The target was a DUF1027 domain-containing protein from Bacilli.

Target sequence: MTEPANSAETLHTPAHRVVQLKEDLIQIDDVSYQVVTNHKDGFQADALGDSFVTLLSKYDYIVGDWGFDQLRLRGFYADGHRHANRDQYISTLADYLYEFCNFGCAYFVLAKVPMTPGQQLN

Starting nanobody, numbered sequentially along the chain: QWQLVESGGGLVQAGGSLRLSCTASGFTSEIIMMGWYRQTAGNEREWVAFIFGEEYASYADSVKGRFTISRDNAKNTVYLQMNSLKPEDTAVYYCATLDYDSSGGLSWGQGTPVTVSS

In silico complex, binder last:
Amino acid sequence: MTEPANSAETLHTPAHRVVQLKEDLIQIDDVSYQVVTNHKDGFQADALGDSFVTLLSKYDYIVGDWGFDQLRLRGFYADGHRHANRDQYISTLADYLYEFCNFGCAYFVLAKVPMTPGQQLN
Amino acid sequence: QWQLVESGGGLVQAGGSLRLSCTASGFTSEIIMMGWYRQTAGNEREWVAFIFGEEYASYADSVKGRFTISRDNAKNTVYLQMNSLKPEDTAVYYCATLDYDSSGGLSWGQGTPVTVSS
Repeated sequence: MTEPANSAETLHTPAHRVVQLKEDLIQIDDVSYQVVTNHKDGFQADALGDSFVTLLSKYDYIVGDWGFDQLRLRGFYADGHRHANRDQYISTLADYLYEFCNFGCAYFVLAKVPMTPGQQLN
Repeated sequence: QWQLVESGGGLVQAGGSLRLSCTASGFTSEIIMMGWYRQTAGNEREWVAFIFGEEYASYADSVKGRFTISRDNAKNTVYLQMNSLKPEDTAVYYCATLDYDSSGGLSWGQGTPVTVSS
């Protein structure tokens, strides 16, 4: 079963349901992500579901930060991605956090689970 | 105070293998990711691979299927297993880290030379 159950949802239900499969593995819209960083417990599944937009699924990484009392999401690509600007590379994450996530800000990083046979996480 | 110490470079024939290692010490904040870049004379450093946290690896297209990055969590050591080496892989390989307190981006090792003879 790859789709989350939706039978008990109410009108204020988050736009995207986040299903936690394991301690550090989640699924959103049938795409799996590993929580590779969870600084100061910044990862909160309901907040992620409220802020998620489908366009984020194109990125290799999604970073969530709590710099302004609301979860903000930003997508990043693996370094060297052919169609990415250099400021979209994950190696610029510290620069992003410096500018937008005040020192001590909670944040988390999601990495999309690889789908190729040689890149699957075991 | 911090150090990145690479090892494992050398001369190898095409089709051969090498394993690079890099040990990080003296960092005062969490290391978010570790990885490898490489540089040939007259060119900019080129990204090769990252490992995020402990288990998520990403690779440049030119090395996918031939190189494997891994990390020993207890030792803050990252490895690059390089198989099926080609003359085009000849470069100085640099270990790189990104830690929480980084300003200006990555911290770099001094590099370990790799030569792949045809």

Every structure and binding outcome here was computed, and none was measured.

The first step changed leucine 106 to asparagine in the nanobody's CDR3 loop, and predicted affinity came out behind that of the start. The swap traded a hydrophobic side chain for a polar amide of similar size. Neither version could be placed reliably on the target, so no contacts explained the drop.

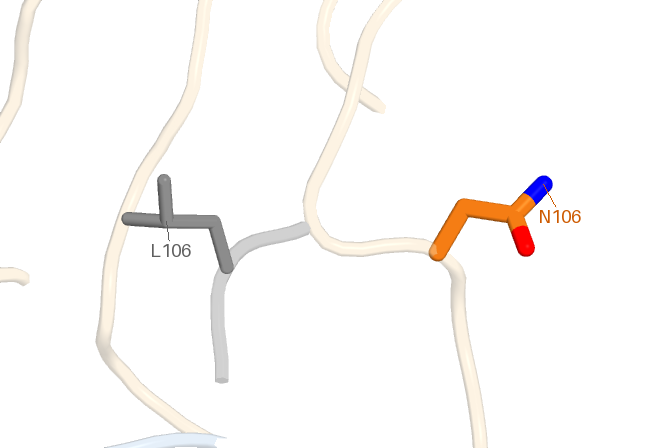
Leucine 106 to asparagine is shown with the old binder laid onto the new pose, the old side chain gray and the new orange; target residues, blue in other close-ups, are too distant to appear. Throughout, dashed lines are the polar contacts of just the one model drawn; the description keeps to bonds found in a majority of the models.

The next step paired isoleucine 32 to threonine in CDR1 with tyrosine 56 to methionine in CDR2, which the model suggested left affinity lower than before. One swap added a hydroxyl and the other removed an aromatic ring, but their effects could not be separated, and the binding geometry remained uncertain.

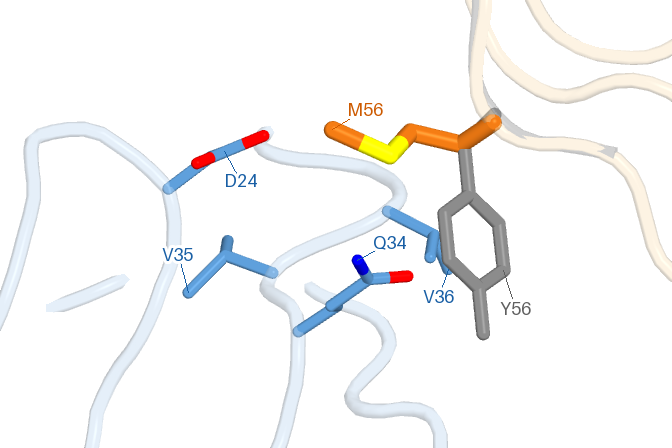
Tyrosine 56 to methionine is shown near target Asp24, Gln34, Val35 and Val36, with the old binder laid onto the new pose.

Changing serine 58 to aspartate in CDR2 together with tyrosine 100 to serine in CDR3 likely disfavored complex formation. The pair introduced a negative charge and gave up a large ring. Without a dependable structure, the reason stayed open.

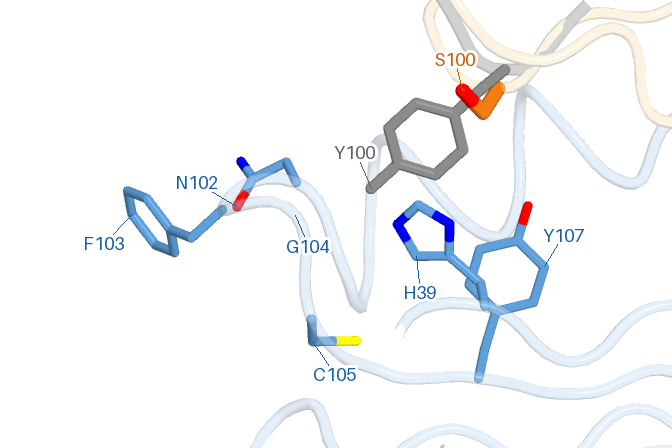
Tyrosine 100 to serine is shown with target His39, Asn102, Phe103, Gly104, Cys105 and Tyr107.

With methionine 33 to phenylalanine in CDR1, computed affinity fell behind that of the start. A rigid ring replaced a flexible hydrophobic chain, and the nanobody still found no settled position from which contacts could be read.

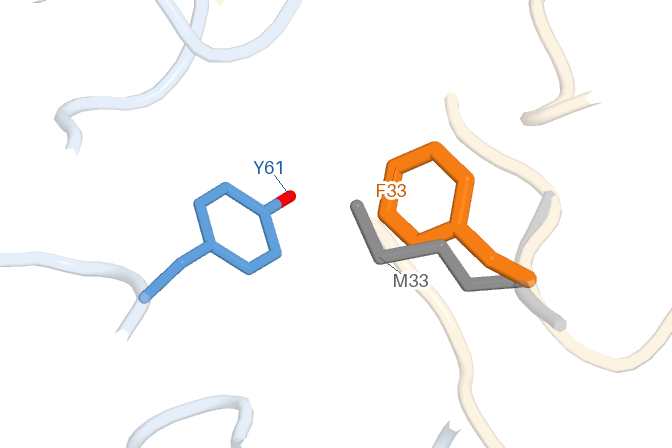
Methionine 33 to phenylalanine is shown near target Tyr61, with the old binder laid onto the new pose.

The model suggested that glycine 105 to arginine in CDR3 lowered affinity. Replacing glycine restricts the backbone, and arginine adds bulk and positive charge, but the complex was too uncertain to show which mattered. The start remained the parent sequence, the best design so far and the basis for the next swap.

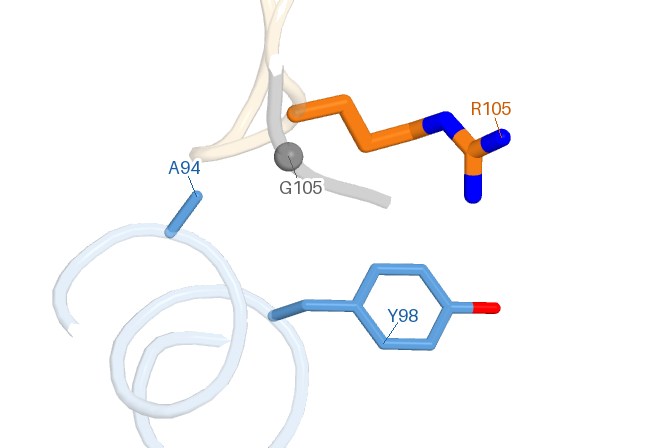
Glycine 105 to arginine is shown near target Ala94 and Tyr98, with the old binder laid onto the new pose.

Combining glutamate 54 to threonine in CDR2 with serine 103 to arginine in CDR3 likely favored complex formation, and by a large margin. The nanobody now took up a well-defined position. Its Arg103 lay against Tyr98 on a target helix, while its Thr54 made no consistent contact. Arginine's long chain and flat, charged tip suit an aromatic partner, although this step alone could not divide the credit. Both swaps entered the parent sequence.

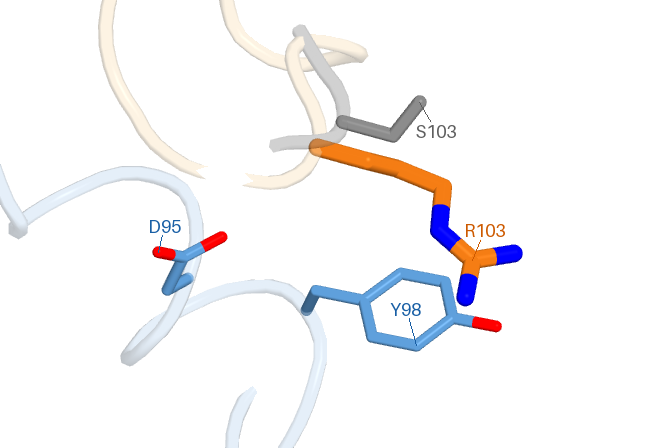
Serine 103 to arginine is shown with target Asp95 and Tyr98.

For phenylalanine 52 to leucine in CDR2, predicted affinity came out far behind the parent sequence. Phe52 had rested against Val36 and Tyr61 on the target's strands, and with leucine the binding geometry became uncertain again. Leucine is hydrophobic but smaller and branched, which suggested that this surface needed the breadth of a ring.

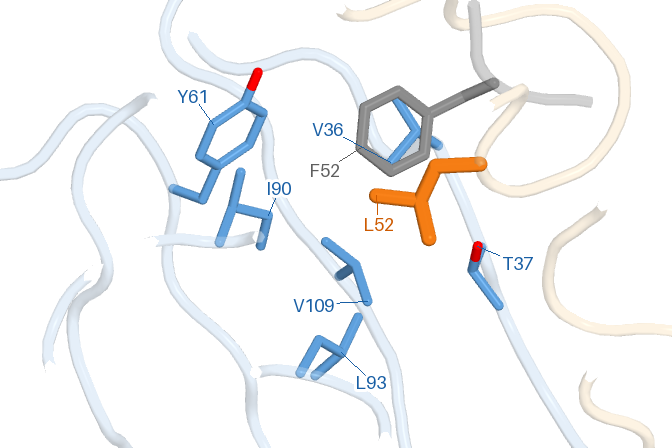
Phenylalanine 52 to leucine is shown among target Val36, Thr37, Tyr61, Ile90, Leu93 and Val109.

According to the model, tyrosine 56 to serine left affinity lower than before. The tyrosine had covered target Gln34, Val36, Ala111 and Val113, whereas serine reached only Val36. Elsewhere, binder Phe52 gained contact with target Ile90, and binder Ser58 formed a hydrogen bond to target Tyr61. Those additions apparently did not make up for uncovering a largely nonpolar patch.

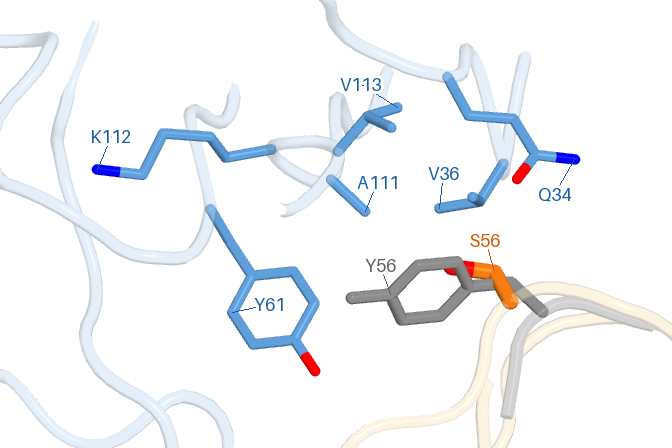
Tyrosine 56 to serine is shown with target Gln34, Val36, Tyr61, Ala111, Lys112 and Val113.

Methionine 33 to phenylalanine, this time with glutamate 55 to serine in CDR2, likely favored complex formation. Phe33 met the same target helix residues as methionine had, Ile90 and Ser91. Ser55 hydrogen-bonded to target Gln34, where glutamate had lacked a regular partner, and binder Tyr56 gained a hydrogen bond to the backbone of target Lys112. Phe33 alone had fared worse earlier, but in a different background, so neither swap could claim the gain. Both were carried forward.

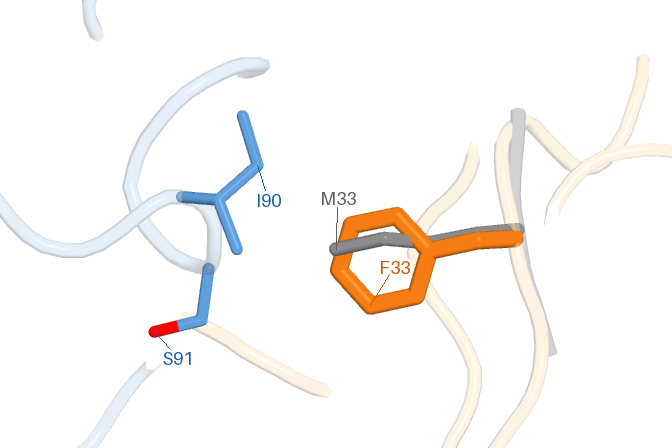
Methionine 33 to phenylalanine is shown with target Ile90 and Ser91.

Reverting arginine 103 to serine put computed affinity far behind that of the parent sequence. The contact with target Tyr98 disappeared, and the short serine found no lasting replacement. Because binder Thr54 stayed in place, this step isolated the arginine and supported the inference that its reach to the target ring was a major contribution. Arg103 was retained.

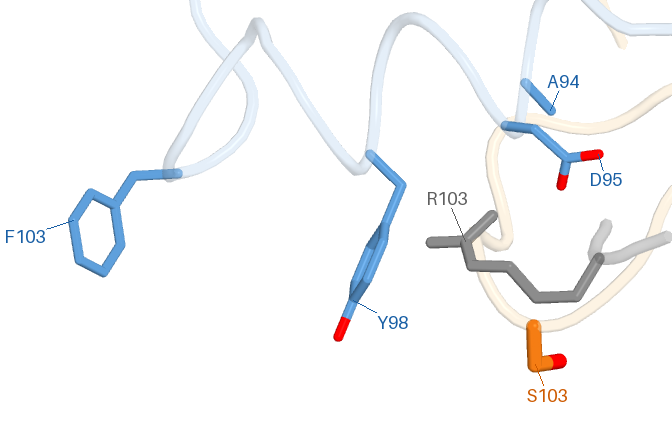
Arginine 103 to serine is shown with target Ala94, Asp95, Tyr98 and Phe103.

The model suggested that serine 102 to arginine plus leucine 106 to glutamate, both in CDR3, left affinity far lower. Ser102 had only grazed target Ala94 and Asp95, while Leu106 had leaned on target Ser91. The variant could no longer be placed reliably. Crowding beside the helix or burying a charge in leucine's place might have been responsible, but the paired swaps could not distinguish these possibilities.

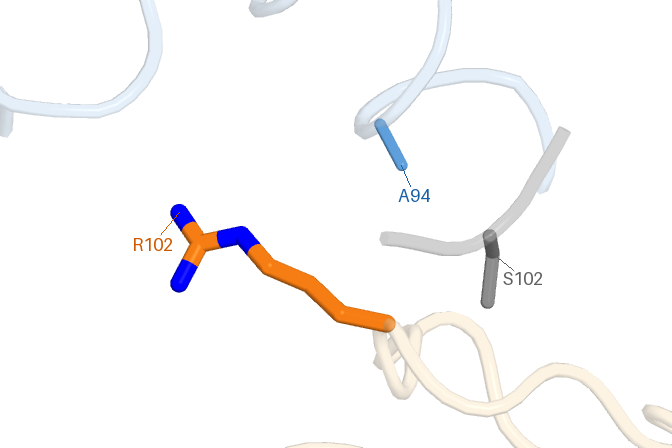
Serine 102 to arginine is shown near target Ala94, with the variant laid onto the earlier design's pose.

Phenylalanine 50 to isoleucine in CDR2 likely favored complex formation and joined the parent sequence. The ring had pressed against target Asp79 and Ile90, while isoleucine only brushed target Tyr61 and Ile90. Lighter contact did not by itself explain an improvement. One possibility was that a bulky nonpolar ring had been a poor neighbor for the target's charged Asp79.

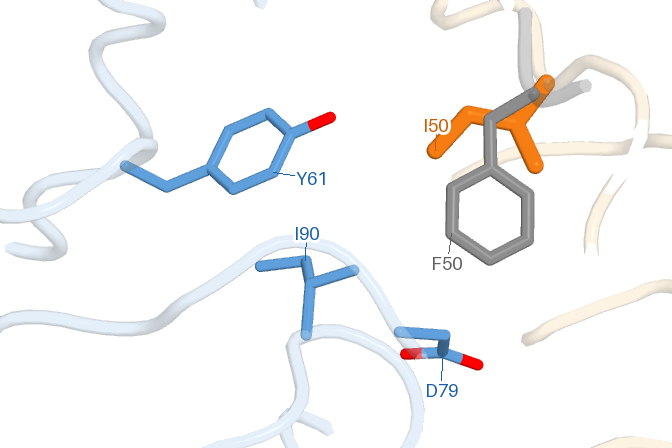
Phenylalanine 50 to isoleucine is shown with target Tyr61, Asp79 and Ile90.

The predicted affinity of the serine 55 to glycine variant came out ahead, and the swap was kept. By now Ser55 had only skimmed target Gln34 and Asn122, and glycine made no persistent contact. Binder Thr54, however, settled against target Val36, while binder Leu98 lost its contact with target Ser91. Glycine's backbone freedom may have let CDR2 fit the strand more comfortably.

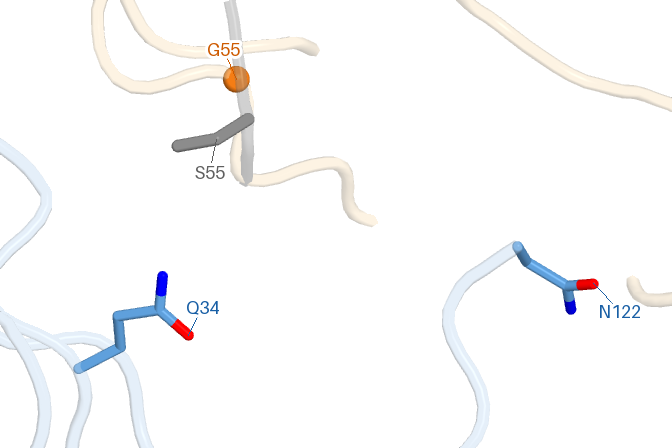
Serine 55 to glycine is shown with target Gln34 and Asn122.

In the model, isoleucine 32 to leucine with tyrosine 56 to phenylalanine left affinity about where it was. Leu32 kept the contact with target Leu93 and added Ala94, and Phe56 covered the same patch as tyrosine. Binder Leu98 picked up target Ser91 and Leu93, while binder Tyr100 lost target Tyr107. The hydroxyl of Tyr56 therefore looked dispensable, although the swaps could have offset each other. Neither was adopted.

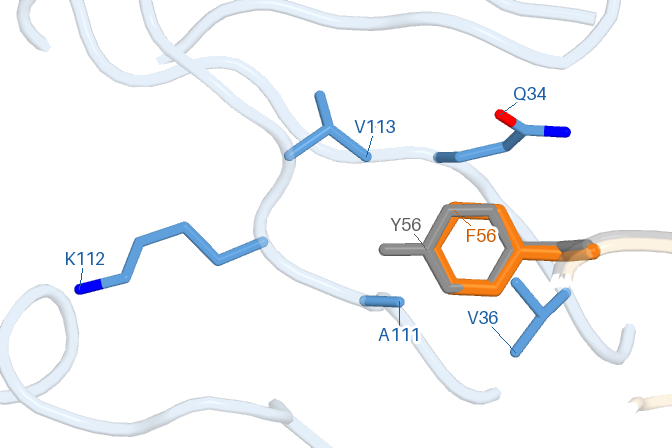
Tyrosine 56 to phenylalanine is shown with target Gln34, Val36, Ala111, Lys112 and Val113.

Phenylalanine 52 to methionine likely disfavored complex formation strongly. The ring's contacts with target Val36 and Tyr61 gave way to a complex with no dependable geometry. Flexible methionine had now fared as branched leucine did, which implied that hydrophobicity was insufficient here and that a flat aromatic face mattered.

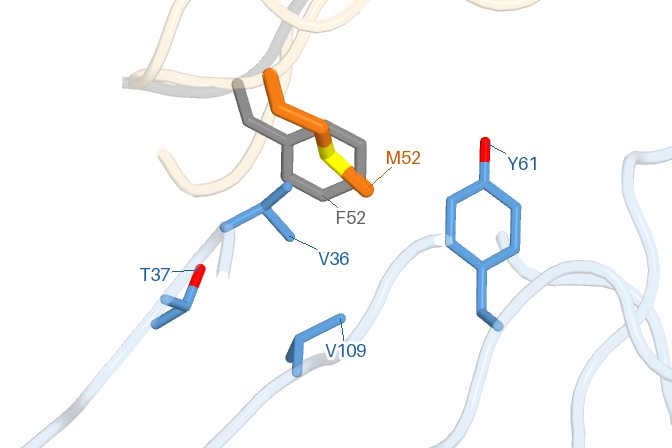
Phenylalanine 52 to methionine is shown with target Val36, Thr37, Tyr61 and Val109.

With tyrosine 56 to tryptophan, computed affinity came out about even with the parent sequence. The larger ring kept target Gln34, Val36 and Ala111 but exchanged Val113 for Tyr61, and binder Leu98 regained target Ser91. The patch seemed to accommodate extra aromatic area without rewarding it, and tyrosine stayed.

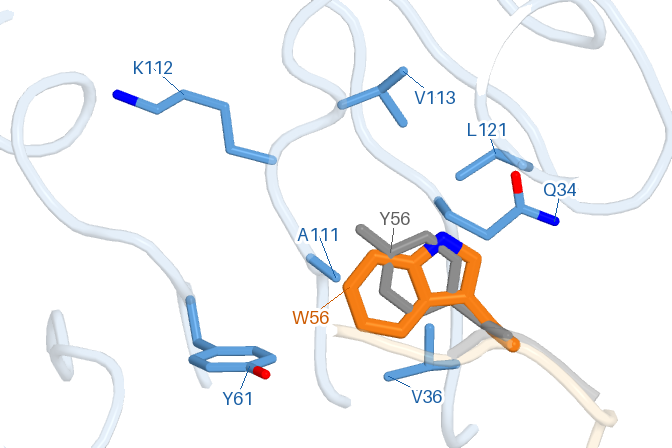
Tyrosine 56 to tryptophan is shown among target residues including Gln34, Val36, Tyr61, Ala111 and Val113.

The model suggested that tyrosine 56 to arginine left affinity far lower than before. Arginine lost target Ala111 but still lay along Gln34, Val36 and Val113, and it hydrogen-bonded to target Gln34 and the Lys112 backbone. Binder Trp47 also gained contact with target Asp79. The contacts alone did not account for so large a drop. Plausibly, stripping water from a charged group on this mostly nonpolar patch cost more than the hydrogen bonds returned.

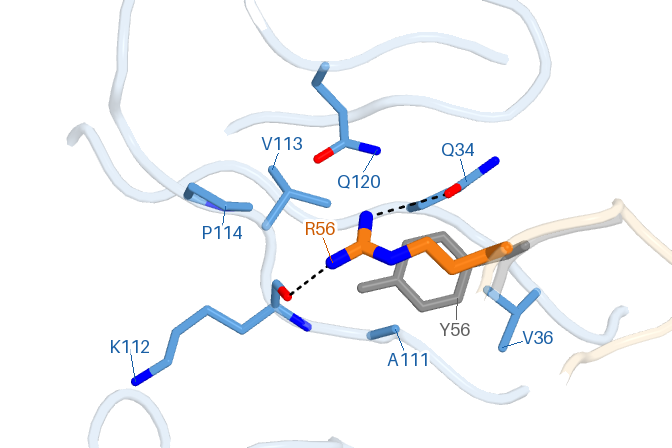
Tyrosine 56 to arginine is shown among target residues including Gln34, Val36, Ala111, Lys112 and Val113.

Tyrosine 59 to leucine in CDR2 likely left complex formation essentially unaffected. Neither side chain engaged the target consistently, which probably explained why this ring could be removed at little cost. The parent sequence was unchanged.

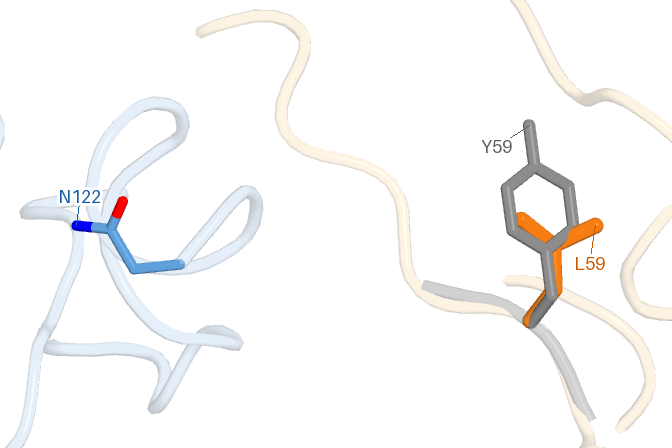
Tyrosine 59 to leucine is shown with target Asn122.

The best design overall was the one produced by serine 55 to glycine. It differed from the start in carrying Phe33, Ile50, Thr54, Gly55 and Arg103, and its predicted binding was far better, with a confidently modelled interface.

Final sequence: QWQLVESGGGLVQAGGSLRLSCTASGFTSEIIFMGWYRQTAGNEREWVAIIFGTGYASYADSVKGRFTISRDNAKNTVYLQMNSLKPEDTAVYYCATLDYDSRGGLSWGQGTPVTVSS

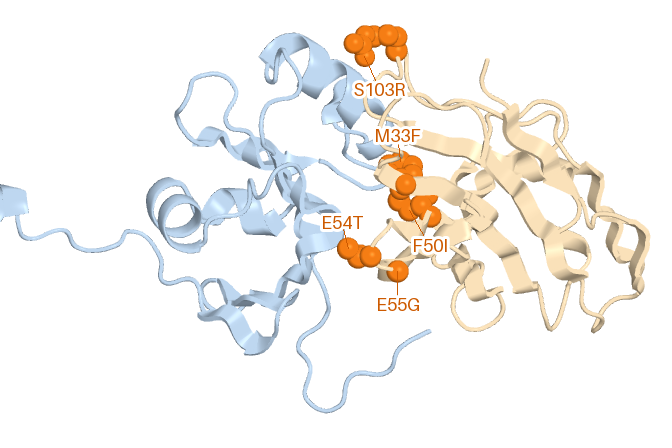
The whole final complex is shown with the target pale blue, the binder pale orange and the side chains that differ from the start as orange spheres.

Taken together, the predictions favored a binder that laid aromatic rings on the target's strands and reached an arginine toward its helix. Binder position 52 needed phenylalanine against target Val36 and Tyr61. Position 56 accepted tyrosine, tryptophan or, in a paired swap, phenylalanine over target Gln34, Val36 and Ala111. Position 103 strongly preferred arginine to serine beside target Tyr98. Around these anchors, smaller residues did better at binder positions 50 and 55, namely isoleucine and glycine.

The rest of the modelled interface was less directly tested. Binder Ile32, Phe33, Leu98 and Leu106 supplied nonpolar side chains to target Leu93, Ile90, Ala94 and Ser91, respectively, and binder Tyr100 lay against target Leu97, Gly104 and Tyr107. Binder Glu30, Tyr37 and the Gly104 backbone hydrogen-bonded to target His39, Asp79 and Asp95, respectively, while framework Glu44 formed a salt bridge with target Arg86. The predictions favored preserving this arrangement and avoiding nonaromatic replacements at binder position 52, small or positively charged ones at 56 even when they added hydrogen bonds, and, more tentatively, polar ones at 106.